An arginine on a loop stands out at this site on a pectinesterase catalytic domain-containing protein from Triticum, offering a positive charge beside strands rich in hydrophobic side chains. The binder is a 68-residue minibinder.

Target sequence: MLIGDGAARTVITGNESNRTLGTPCTATVSAQREGIIIRDVTIQNTAGPEAKQAVALLSNSNKSVFYRCQILGFQDTLLAENFLQFYKECEIAGTVDFIWGAATAVFQDCALLARRPGIMQQNVLTGQGRNGADSASGFTFQGCNVTTREDLRGVETYLGRPWQPYARVIFIHCYMDAIVHPLGWLSW

Starting binder: QRRKRYRITIYDKDGNIILRFILEYRSLRVRKVRRGGITTFYFYDENGRLILRAIFDLPEVYLELKPL

Co-folded model of the target and the binder:
Amino acid sequence: MLIGDGAARTVITGNESNRTLGTPCTATVSAQREGIIIRDVTIQNTAGPEAKQAVALLSNSNKSVFYRCQILGFQDTLLAENFLQFYKECEIAGTVDFIWGAATAVFQDCALLARRPGIMQQNVLTGQGRNGADSASGFTFQGCNVTTREDLRGVETYLGRPWQPYARVIFIHCYMDAIVHPLGWLSW
Amino acid sequence: QRRKRYRITIYDKDGNIILRFILEYRSLRVRKVRRGGITTFYFYDENGRLILRAIFDLPEVYLELKPL
Repeated sequence: MLIGDGAARTVITGNESNRTLGTPCTATVSAQREGIIIRDVTIQNTAGPEAKQAVALLSNSNKSVFYRCQILGFQDTLLAENFLQFYKECEIAGTVDFIWGAATAVFQDCALLARRPGIMQQNVLTGQGRNGADSASGFTFQGCNVTTREDLRGVETYLGRPWQPYARVIFIHCYMDAIVHPLGWLSW
Repeated sequence: QRRKRYRITIYDKDGNIILRFILEYRSLRVRKVRRGGITTFYFYDENGRLILRAIFDLPEVYLELKPL
């Protein structure tokens, strides 16, 4: 278990990007063992919206739990790579594919915050990578708010685009700010 | 005065990575305490403020701290 002194007080910061490293290696936090619990911290990648892929959190931890965390980045902010993962009362902020991977992940009572992207970019909340019809992989967002704390005029924001043929993303009892494009999903 | 970046790698007795993360502080002190089969790492900043606890219910847990 990793416990901060509160998300506003304990900040875990990196700035690595795909300009110099492979995408998984850019992660500010990488959780690799089953049963990891992280709470009351901010995890951020500050490489910026122009830096290509730059991961704040990589979770490859079966039955992992992230509670009262801020997970902040730009492109590829949260890599929910594999296994069963739970995010509760978190703030997750990014730009392009900022929640992605092949995990079976549930996000409960989270804020999903679109940020201003790089030049000529569109925001995409999810890039789900389910690749088989019998896979348990998928993202479920329960009681989440999809919004922004920035001025996103002139910026298109989409709920997702399928990364793989059988991508699965479900929103249940979520608030959708007017920033979300009426079409909802961007084709890959 | 200047903040430094530290890579923290926590691993089990077999050398498998449990958790890896980066901290940015002017200096960092880590204290390891083992009690009742639980290992806790306490992280303190340059002012002696506790900023993070890492708690493991594992027989053997190791920590590497590497400046970047």

All structures and outcomes here come from computer prediction, and none is measured.

That arginine is target R33, which starts in a salt bridge with binder D12. The binder's second strand forms backbone hydrogen bonds with target T28, S30, Q32 and R33, and its fifth strand does so with target M1 and I3. Each candidate is made from, and compared with, the template: the best design so far.

## Candidate 1: position 55

What does I55W, in the binder's fifth strand, do?

Result: Predicted binding is about the same. Isoleucine and tryptophan both hold a backbone hydrogen bond with target M1. The large indole ring also rests against M1, but the extra contact brings no evident benefit. The template stays.

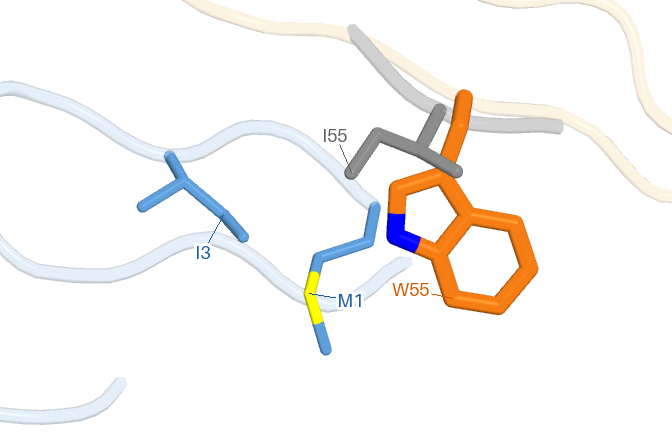
I55W beside target M1 and I3, with the old side chain in gray, the new one in orange and target residues in blue. Each close-up shows one of several predicted models, with close polar atoms joined by dashes; the description keeps to bonds found in a majority of the models.

## Candidate 2: position 55

How does I55A fare at the same position?

Result: Again, predicted binding hardly moves. Alanine keeps the backbone bond to target M1, while binder R49 no longer leans on target R9. With small and large side chains both tolerated, position 55 appears to contribute mainly through its backbone. I55 is retained.

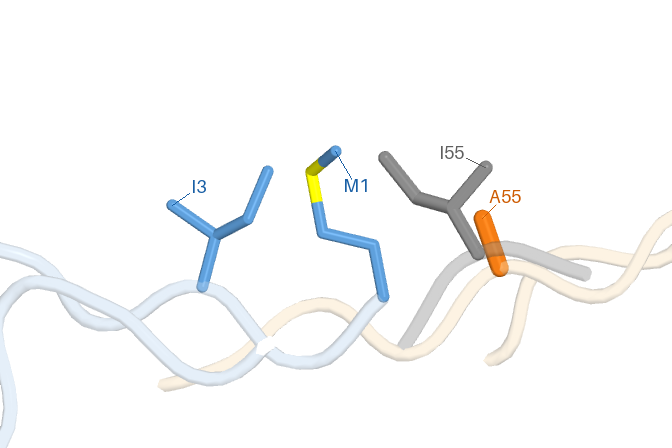
I55A near target M1 and I3.

## Candidate 3: position 18

What follows from I18Y, in the second strand?

Result: This candidate is level with the template as a predicted binder. I18 lies against target R33 and has backbone hydrogen bonds with Q32 and R33. Tyrosine loses the bond to R33 but still touches that residue, reaches target I36 and hydrogen-bonds to the backbone of target E34. Binder L58 loses contact with R33. Gains and losses may cancel, and the template is unchanged.

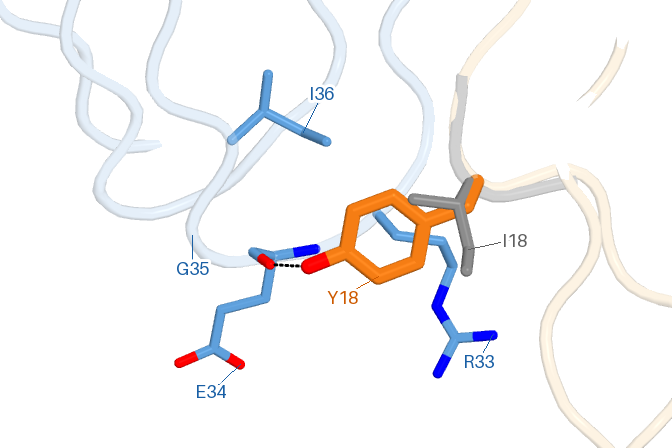
I18Y with target R33, E34, G35 and I36.

## Candidate 4: position 17

What happens with I17E, in the loop before the second strand?

Result: The design is predicted to bind better. Isoleucine only grazes target Q32 and R33, whereas glutamate settles against Q32. Binder R20 gains contact with target S30, although binder R5 loses its salt bridge to target E16. A polar side chain plausibly suits these polar neighbours better than a little-used hydrophobic one. I17E enters the template.

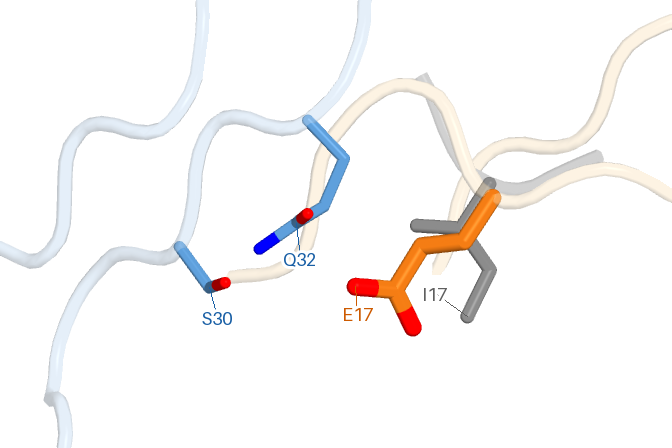
I17E with target S30 and Q32.

## Candidate 5: position 18

Does I18L change the prediction?

Result: It gives a poorer predicted binder. Leucine preserves the backbone bonds to target Q32 and R33 and the side-chain contact with R33, but the salt bridge between binder D12 and R33 disappears. Leucine is the same size as isoleucine and branches differently, so shape may affect how the arginine sits. I18 stays.

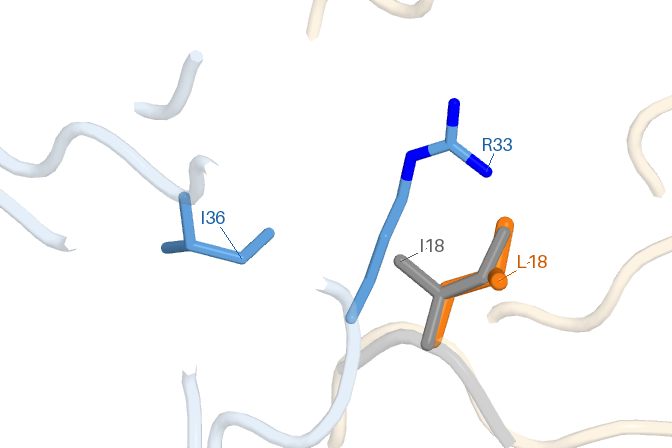
I18L with target R33 and I36.

## Candidate 6: positions 18 and 49

What comes of I18E + R49W, in the second strand and a loop respectively?

Result: The pair is predicted to bind worse. E18 keeps isoleucine's contacts and adds a salt bridge to target R33, and binder D57 forms one too. However, binder D12 loses its bridge, and binder E17 leaves target Q32.

R49 has a salt bridge to target D5 and a hydrogen bond to the backbone of target R9, despite sitting near R9's positive charge. Tryptophan makes no lasting contact with the target. Either mutation could cause the decline, and neither is kept.

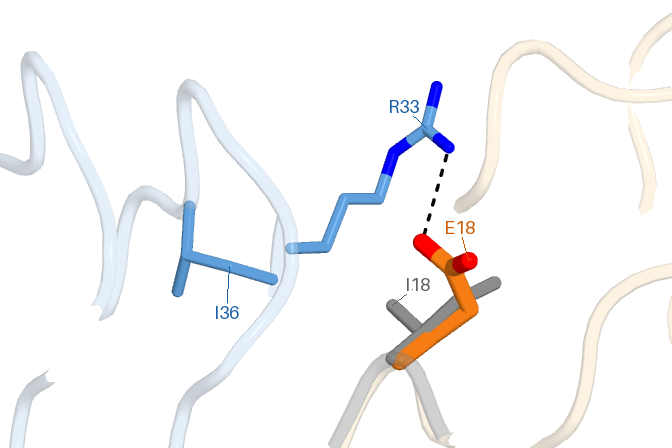
I18E with target R33 and I36.

## Candidate 7: position 19

How does the second strand take L19K?

Result: Lysine makes this a far poorer predicted binder. L19 nestles against target L2 and A31, both nonpolar. With lysine, the binder cannot be placed reliably, so there are no new contacts to interpret. The cost of putting a charge on a hydrophobic surface is a likely cause. L19 stays.

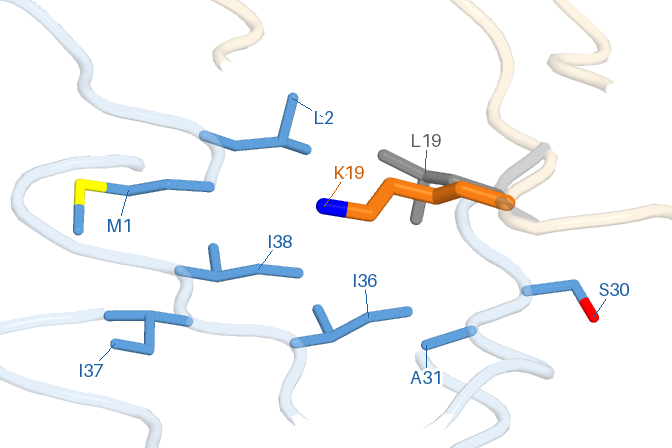
L19K with target M1, L2, S30, A31, I36, I37 and I38.

## Candidate 8: position 21

What is the effect of F21T, further along that strand?

Result: Predicted binding gets worse. The phenylalanine ring covers target L2, I12 and V29, while the small, polar threonine only brushes I12, T28 and V29. Binder R5 regains its salt bridge to target E16, but this apparently cannot make up for the lost hydrophobic contact. The template keeps F21.

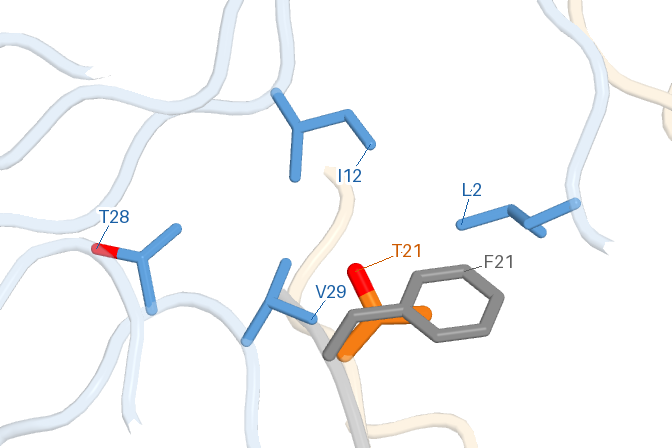
F21T with target L2, I12, T28 and V29.

## Candidate 9: positions 13 and 20

How does K13E + R20L, in a loop and the second strand respectively, compare?

Result: Together they make a better predicted binder. Neither lysine nor glutamate at binder position 13 has a persistent target contact. L20 retains the backbone bond to target S30 but gives up arginine's side-chain contact with it, and binder R5 recovers its salt bridge to target E16.

Both mutations reduce the binder's net positive charge, which might help near target R33. The contacts offer no clear explanation, and neither mutation can be credited alone. Both join the template.

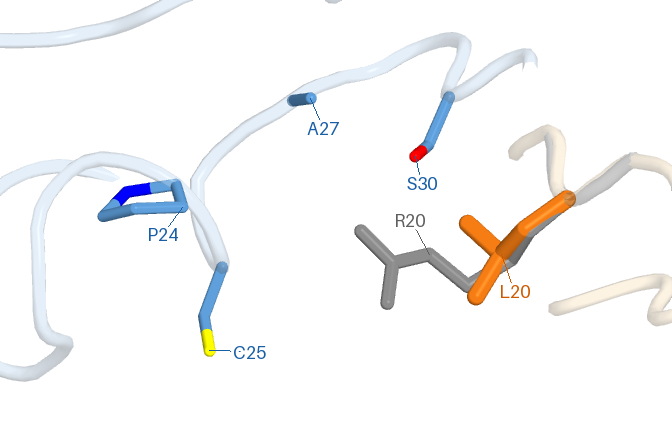
R20L with target P24, C25, A27 and S30.

## Candidate 10: position 25

What does Y25W, late in the second strand, do?

Result: The candidate is predicted to bind worse. Tyrosine scarcely reaches target V11, whereas the larger tryptophan presses against it. Binder L52 also gains contact with target T10, and binder R53 with target I3. These additions do not explain the decline, but they show that more contact need not improve a prediction. Y25 stays.

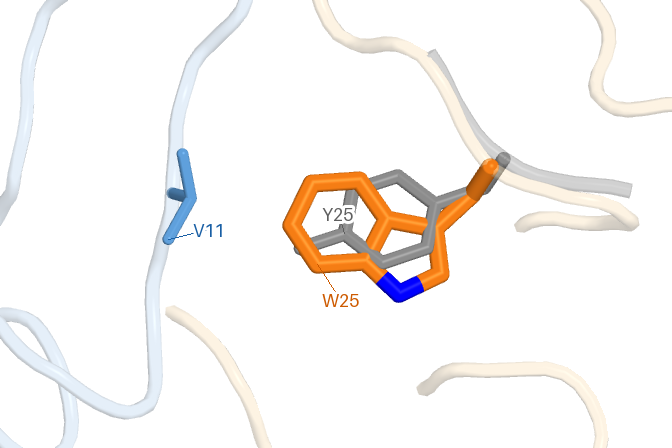
Y25W beside target V11.

## Candidate 11: position 22

What happens when I22P is made within the second strand?

Result: Proline yields a better predicted binder. I22 touches target T13, G14 and T28 and has a backbone hydrogen bond with T28. Proline, which has no backbone NH to donate, loses that bond and sits against target I12 and T28. Binder F21 gains contact with I12 as well.

Elsewhere, binder R5 loses its bridge to target E16, binder E17 leaves target Q32, and binder I18 loses its backbone bond to target R33. A closer fit around target I12 may help, though the contacts do not readily explain a net gain. I22P is carried forward.

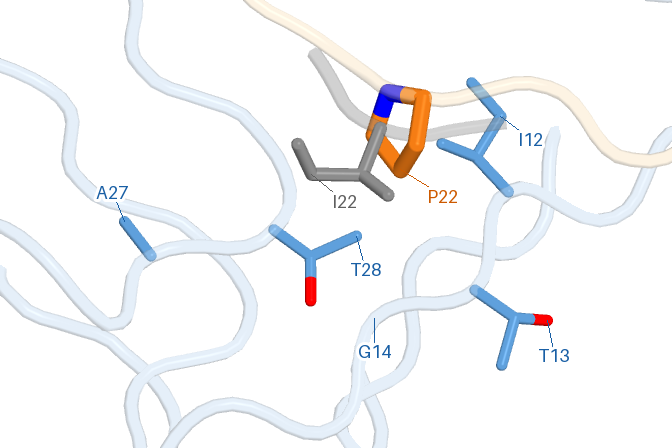
I22P with target I12, T13, G14, A27 and T28.

## Candidate 12: position 19

What follows from L19R?

Result: This design is predicted to bind far worse. In the current template, L19 lies against target A31 and I36. Arginine keeps those contacts and adds a hydrogen bond to the backbone of target Q32, while binder R53 and I55 come to touch target I3 and M1, respectively. As with lysine, a positive charge among nonpolar residues probably costs more than the new contacts repay. Leucine remains.

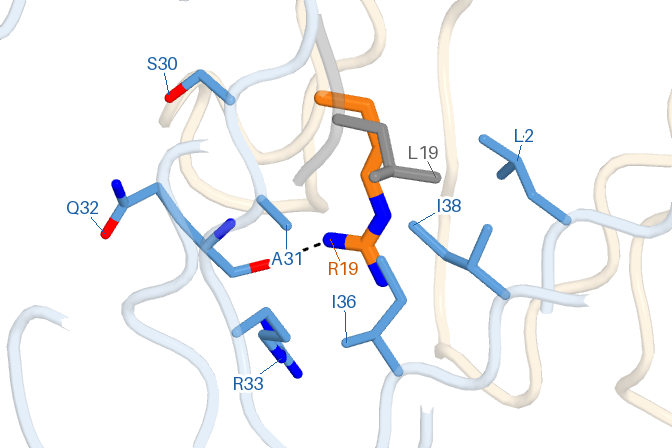
L19R with target L2, S30, A31, Q32, R33, I36 and I38.

## Candidate 13: position 53

How does R53L, in the fifth strand, fare?

Result: It is a poorer predicted binder. Arginine and leucine make the same backbone hydrogen bond with target I3, so the contacts leave the difference unexplained. The template keeps R53.

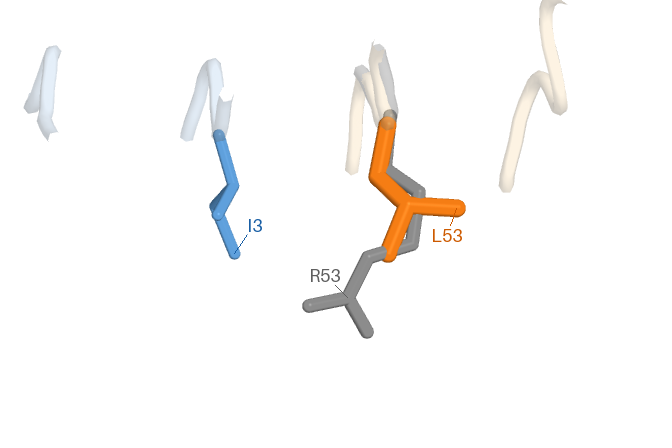
R53L beside target I3.

## Candidate 14: position 18

What does I18S do?

Result: With serine, the design is predicted to bind far worse. It keeps isoleucine's backbone bond to target Q32 and contact with R33, and even restores the backbone bond to R33. Those contacts do not account for the drop. Side-chain bulk may matter, since tyrosine is tolerated and little serine is not, but the leucine result suggests that shape counts too. I18 stays.

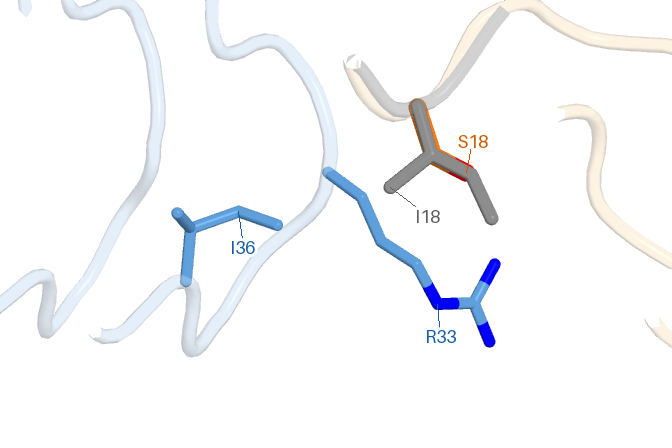
I18S with target R33 and I36.

## Candidate 15: position 22

What comes of P22K?

Result: The candidate is predicted to bind better. Where proline simply rests on target I12 and T28, lysine forms backbone hydrogen bonds with target T13 and T28 and lies along A27 and T28. It also makes a salt bridge to target E16 and hydrogen bonds to the backbones of target C25 and A27. Binder E17 returns to target Q32, binder I18 regains its backbone bond to target R33, and binder L23 meets target I12.

Lysine seems to combine strand pairing with a charged tip suited to an acid and nearby backbone carbonyls, something neither isoleucine nor proline offers. P22K enters the template.

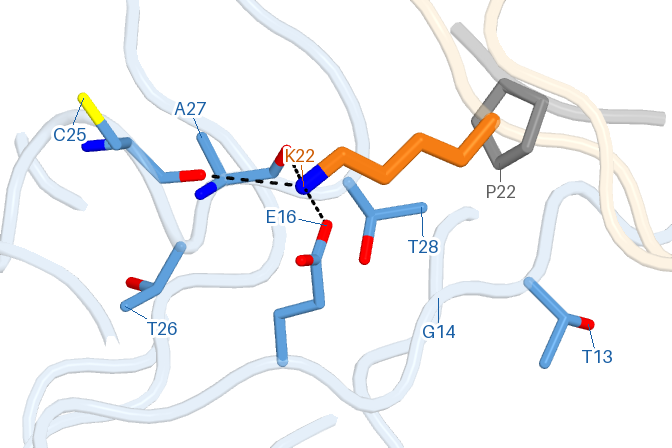
P22K with target T13, G14, E16, C25, T26, A27 and T28.

## What this target wants

Candidate 15 is the best design overall. It carries K13E + I17E + R20L + I22K relative to the start and is a far better predicted binder, with a confidently modelled interface.

Final binder: QRRKRYRITIYDEDGNEILLFKLEYRSLRVRKVRRGGITTFYFYDENGRLILRAIFDLPEVYLELKPL

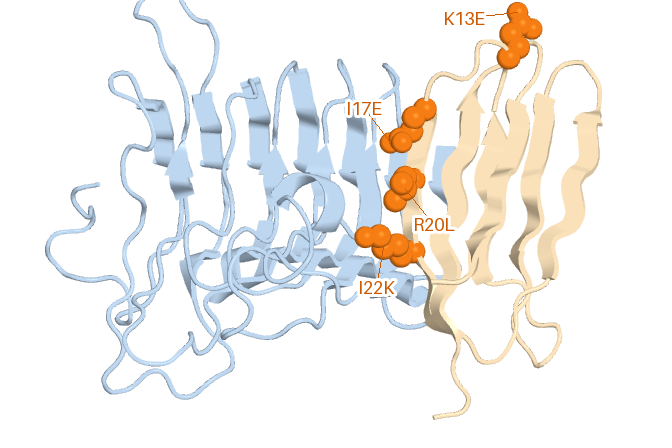
The final complex, with the target in pale blue, the binder in pale orange and side chains that differ from the start as orange spheres.

The predictions favor an interface built on backbone pairing, through binder positions 18, 20 and 22 in the second strand and 53 and 55 in the fifth. They favor leucine at 19 and a large hydrophobic side chain such as phenylalanine at 21, covering target L2, V29 and A31. Binder L23 and L52 extend that cover to target I12, although neither is varied here.

Around this core, the predictions favor lysine at 22 for target E16 and the nearby backbone, glutamate at 17 beside target Q32, and isoleucine or tyrosine at 18 against target R33. Binder D12 and R49 supply salt bridges to target R33 and D5, though neither is tested alone. E13 and L20 are supported only as a pair, and position 55 accepts small or large nonpolar side chains.

The changes most disfavored in prediction are a positive charge at 19 and serine at 18. Leucine at 18 or 53, threonine at 21, tryptophan at 25 and the combination I18E + R49W are also predicted to bind worse.